Scientist: The target is a bacterial pyridoxal phosphate homeostasis protein: MATSELTARLQSLHERVELAASRVGRSASDVTVVAVVKTVPVPLIEEAIEAGITHIGENRVQEASQKFESIGRKVTWHMVGHLQRNKVKRALEIFDVIQSVDSVRLARAISERALATQRVADVFLEVNTSGEETKYGFRPGELCAAAEQICQLDGLRVRGLMTVGPFVEDAEEVRRSFVLLRGLRDKISALGLTNVETNVLSMGMTSDFEVAIEEGATMIRVGTAIFGARQ

The starting minibinder is: MTPEEQAAAAQRVKDRWLEYLFLNFEEQGGPQPSKSTRHEFIDNMKALGFTFEEAKALYDEVFAEALREWEAEERRRGRLPR

Predicted starting complex, target first:
Amino acid sequence: MATSELTARLQSLHERVELAASRVGRSASDVTVVAVVKTVPVPLIEEAIEAGITHIGENRVQEASQKFESIGRKVTWHMVGHLQRNKVKRALEIFDVIQSVDSVRLARAISERALATQRVADVFLEVNTSGEETKYGFRPGELCAAAEQICQLDGLRVRGLMTVGPFVEDAEEVRRSFVLLRGLRDKISALGLTNVETNVLSMGMTSDFEVAIEEGATMIRVGTAIFGARQ
Amino acid sequence: MTPEEQAAAAQRVKDRWLEYLFLNFEEQGGPQPSKSTRHEFIDNMKALGFTFEEAKALYDEVFAEALREWEAEERRRGRLPR
């Protein structure tokens, strides 16, 4: 059987994940791959699913909603983009995991909506680890206090942390960002909070996932590595 | 890939991101800078043979164009001053 370009890219990706993991005594099975599907047409997403992808990530609720009509629950759905409170109802209808919780106010909105429909939402807390003046992500210094407030919410469970590191060519600057997230994971774990598990470190994208795996990533979010340029 | 083929492929990526950014601005109610969206665009351009700095410059151009289009539409709808 002829190998498609997508299948070849997935093969190459798996080999790169395994190589990076082995450098630090880990296994490729320690790393979950989330295929980021922003701008990807449904037929190509379905090709990826056929080739073994079980997790996809979307950045916009409306784009995800359109794709959900065709794809459904064939995969685990991750919200990896910024989520406004007015989109929480629809997001909870689509996504199995919301990785982008970056305020107590948003966490509270998610908890309230989930409880209203008799469920508990799985979330990650998004942290700004790069020091850039960006709107998104908890600042590192406020994360523990935020986690203490969030653990009191009955409608969600924190399963891990997420960061989008700096987009720079300096691999060591990128590495420092991932080391910071891992350190924050350890600090939050030491608090012993109920409803807060910090097993997942979601960090690393196409240009830096090897570094992220070396620093303990358990989940990477890659698009171009799977789908190529979106021509 | 010839220079003409590279340019055509790059234009298709730019058109796709222009539409994506415009729709995102509409959904979010304003221009929302996103590191992950920038990362993905730059990854696309690098896959087509552009340098990191060239890809950054192209992203900035597309973002600015999307912002101009979004602001023009908001003015037509009466949600921004003319």

All structures and effects on binding here are computed rather than measured.

What happens with binder mutations Q to S at position 32 and E to S at position 40?

Colleague: The mutant ranks far worse and has no reliable pose. In the parent sequence, loop residue Q32 hydrogen-bonds to target K135 and Y136, while E40, on helix 2, bonds to target T224 and pairs with R230. Serine probably falls short of these partners, though either mutation could be responsible.

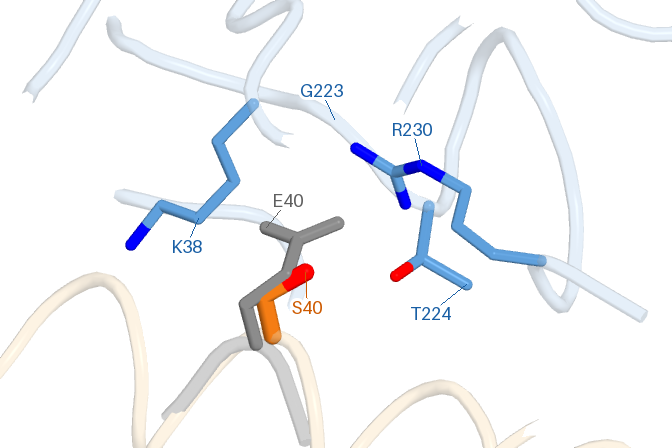
E to S at position 40, overlaid on the parent pose, with the old side chain gray, the new orange, and target K38, G223, T224 and R230 blue. Here and below, any dashes link polar atoms that lie close in one sampled model; some don't hold up in repeat predictions, and the text doesn't count them.

Scientist: And R to S at position 16 with D to T at position 43?

Colleague: That is predicted to be very harmful. The parent's R16, on helix 1, touches target T39 and bonds to the backbone of R230 and Q231, while binder D43 rests against target T206 and T224. The mutant cannot be placed confidently, so its contacts are unknown.

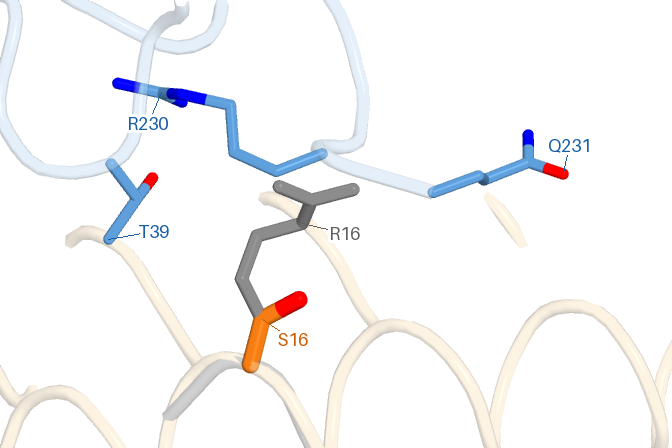
R to S at position 16, overlaid on the parent pose near target T39, R230 and Q231.

Scientist: What about N to H at position 24 with I to S at position 42?

Colleague: It is far less likely to bind, by the model, and its placement is uncertain. Binder N24 originally lies against target R60, and I42 against target F167. Small, polar serine may cover that ring poorly, but histidine could also contribute.

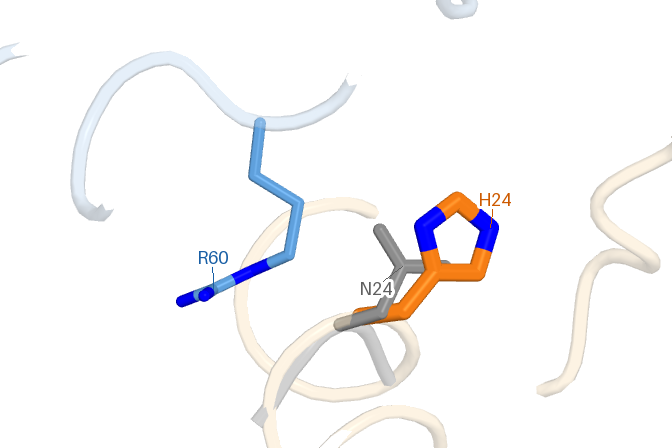
N to H at position 24, overlaid on the parent pose beside target R60.

Scientist: Suppose N to H at position 24 comes with D to L at position 43.

Colleague: This also ranks far worse, with no dependable pose. Leucine may suit the hydroxyls of target T206 and T224 less well than aspartate does. However, binder H24 appears in both pairs and could explain both losses.

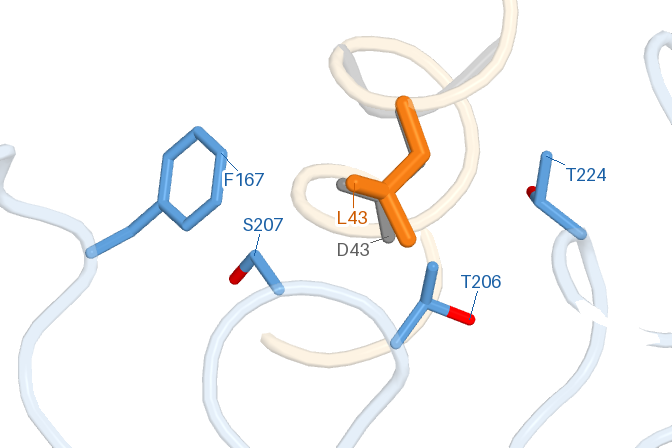
D to L at position 43, overlaid on the parent pose near target F167, T206, S207 and T224.

Scientist: How about S to A at position 36 and A to L at position 47?

Colleague: Together they are predicted to be severely damaging, leaving no trustworthy pose. Alanine lacks the hydroxyl that binder S36 offers target N59. Binder A47 only grazes target T224, and leucine might crowd that spot.

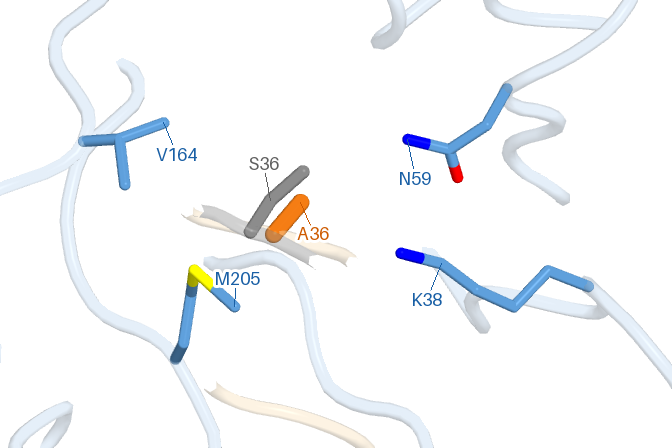
S to A at position 36, overlaid on the parent pose near target K38, N59, V164 and M205.

Scientist: And R to K at position 16 with N to E at position 44?

Colleague: This ranks better and becomes the parent sequence. Binder K16 keeps the backbone bond to target R230, despite their like charges, but loses the one to Q231. Binder E44 trades hydrogen bonds to target T224 and the R230 backbone for a salt bridge with R230. That pairing may help, though neither mutation is isolated.

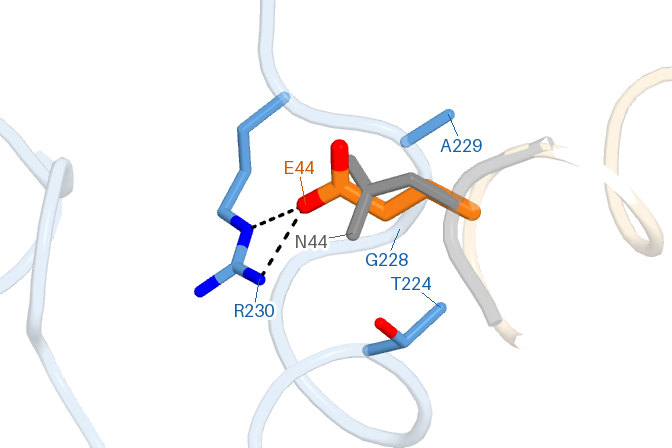
N to E at position 44, with target T224, G228, A229 and R230.

Scientist: What does I to V at position 42 do?

Colleague: It is predicted to be helpful and is carried forward. Both side chains contact target F167, so the smaller hydrophobic group may simply fit better. Elsewhere, binder Q32 gains a hydrogen bond to target K135, while binder K16 and E40 lose interactions with target R230. The contacts do not clearly explain the gain.

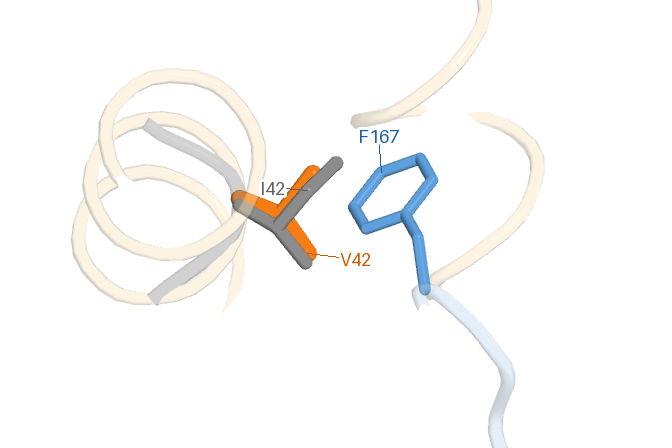
I to V at position 42, beside target F167.

Scientist: Then R to Y at position 38 with F to Y at position 52?

Colleague: The pair is computed to be strongly unfavorable. Binder Y38 still touches target F167 but loses arginine's salt bridge to E132. On helix 3, Y52 keeps target F167 and E169 but loses V168, perhaps because its hydroxyl disturbs the fit. Either change could matter.

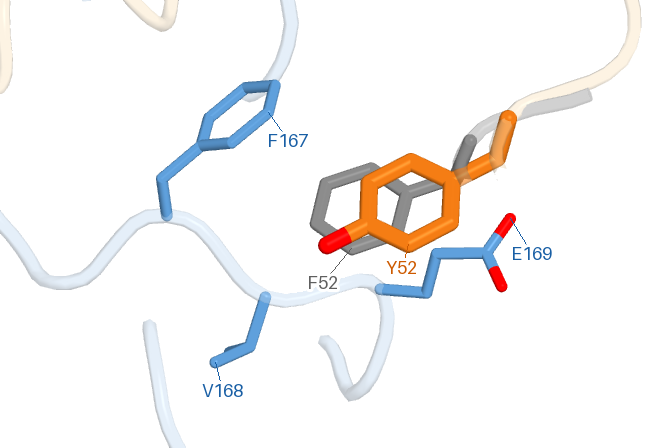
F to Y at position 52, with target F167, V168 and E169.

Scientist: What about K to I at position 16 and E to N at position 44?

Colleague: This is predicted to be advantageous and becomes the parent sequence. Binder I16 removes a positive charge near target R230 and nestles against T39, R230 and Q231. Binder E44 has no salt bridge by this stage, and N44 restores the hydrogen bonds to target T224 and the R230 backbone. Both mutations plausibly contribute.

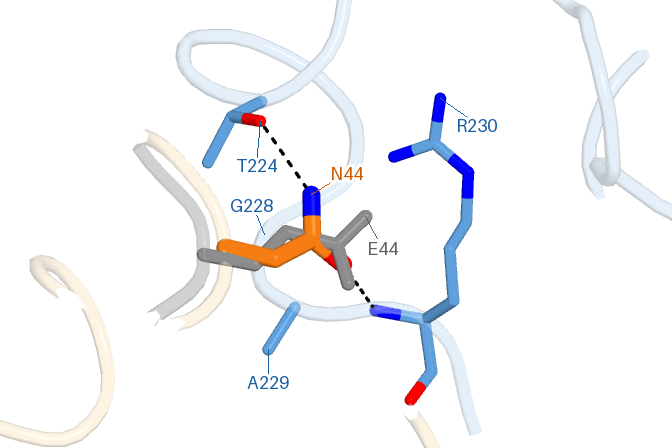
E to N at position 44, with target T224, G228, A229 and R230.

Scientist: And K to F at position 35?

Colleague: It is predicted to be harmless but no improvement, so K35 stays. That lysine bonds to target S130 and the V164 backbone and pairs with E132. Phenylalanine instead leans on target T134 and K135, which may compensate.

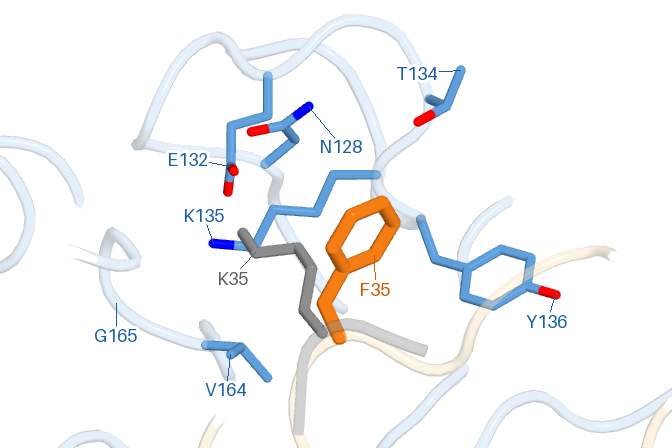
K to F at position 35, with target E132, T134, K135 and V164.

Scientist: How does R to L at position 38 fare?

Colleague: It ranks about the same and is not kept. Leucine retains contact with target F167 without the salt bridge to E132, suggesting that bridge is dispensable.

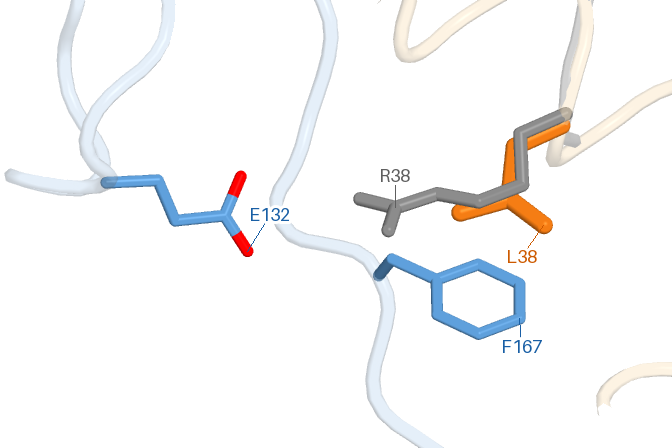
R to L at position 38, with target E132 and F167.

Scientist: And L to E at position 23 with R to K at position 38?

Colleague: They are predicted to be tolerated, without gain, so the parent sequence stands. Binder E23 turns a packing contact with target R60 into a salt bridge, while binder K38 keeps target F167 but loses E132. The effects may be small or may cancel.

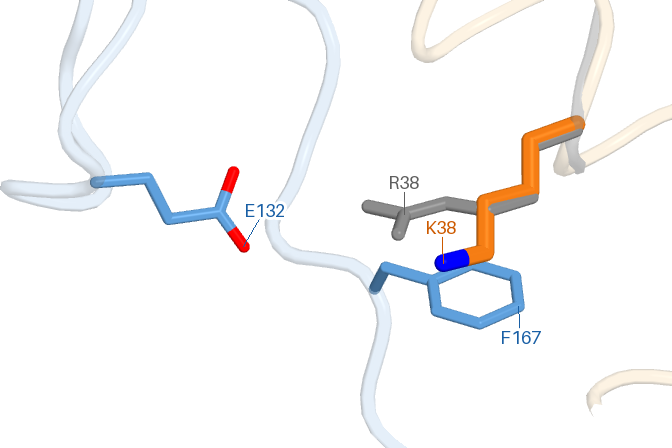
R to K at position 38, with target E132 and F167.

Scientist: What of N to I at position 44 and F to S at position 52?

Colleague: Binding becomes much less likely, by the model, and no convincing pose emerges. Isoleucine cannot make the side-chain hydrogen bonds of binder N44, and serine probably cannot cover target F167, V168 and E169 as phenylalanine does.

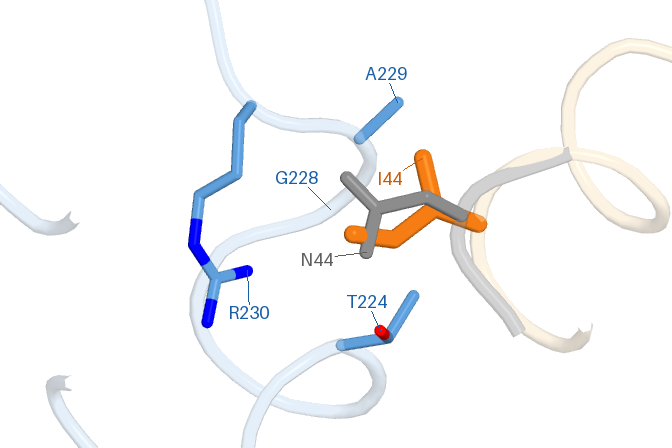
N to I at position 44, overlaid on the parent pose near target T224, G228, A229 and R230.

Scientist: Suppose we take R to W at position 38 with N to S at position 44.

Colleague: That mutant ranks far worse. Binder S44 touches target A229 but loses asparagine's hydrogen bonds. Binder W38 loses target E132 and keeps F167, while binder F52 and K56 lose contact with that ring. Tryptophan's bulk may displace them, though the two effects cannot be separated.

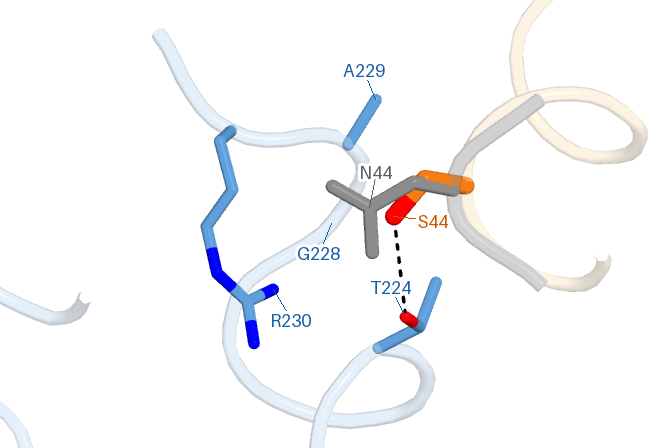
N to S at position 44, with target T224, G228, A229 and R230.

Scientist: And T to W at position 37 with N to Y at position 44?

Colleague: This is computed to be highly unfavorable. Where binder T37 only brushes target K38, W37 contacts K38, N59 and R60. Binder Y44 lies against target G228 and A229 without asparagine's hydrogen bonds, and binder I16 and W17 lose target R230. Those losses may outweigh the added packing.

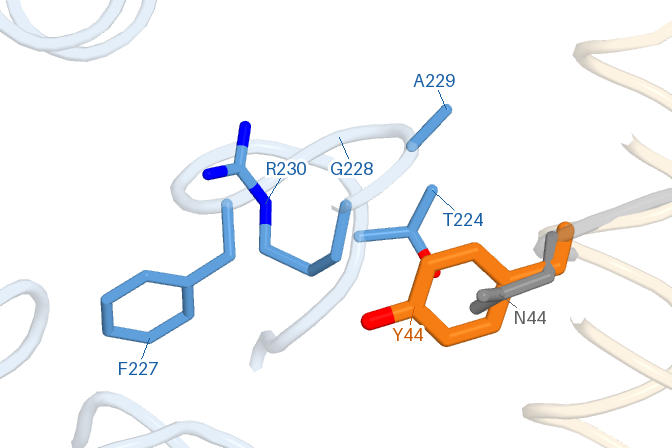
N to Y at position 44, with target T224, F227, G228, A229 and R230.

Scientist: Which design ranks best overall?

Colleague: The one differing from the start by R to I at position 16 and I to V at position 42, with N44 restored. It ranks far better than the start: MTPEEQAAAAQRVKDIWLEYLFLNFEEQGGPQPSKSTRHEFVDNMKALGFTFEEAKALYDEVFAEALREWEAEERRRGRLPR

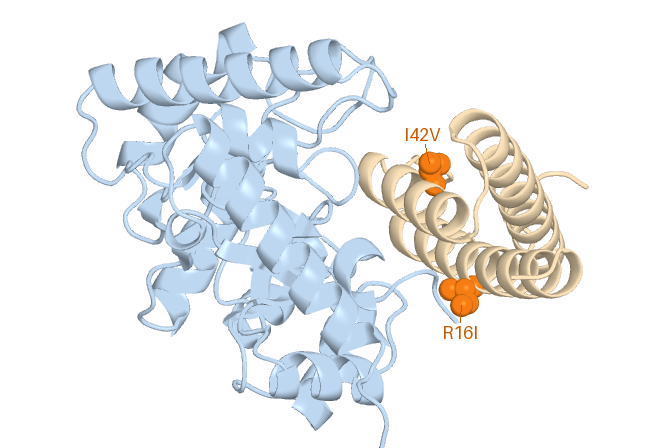
The whole final complex, with the target pale blue, the binder pale orange and side chains that differ from the start as orange spheres.

Scientist: So what does this target want from a binder?

Colleague: The predictions favor hydrophobic isoleucine at binder position 16, against target T39, R230 and Q231, and compact V42 with aromatic F52 around target F167. They also favor retaining the polar residues of helix 2: S36 for target K38 and N59, E40 and N44 for target T224 and R230, and D43 beside target T206. Support for these and for F52 comes from paired mutations, so their individual importance is uncertain. On helix 1, W17 and Y20 cover target T39, and E27 pairs with target R60, though none is varied.

Binder positions 35 and 38 appear more forgiving, accepting phenylalanine and leucine respectively despite losing salt bridges. The predictions disfavor combinations that shrink interface residues to serine, put aromatics at position 38, or replace N44 with a hydrophobic or bulky side chain.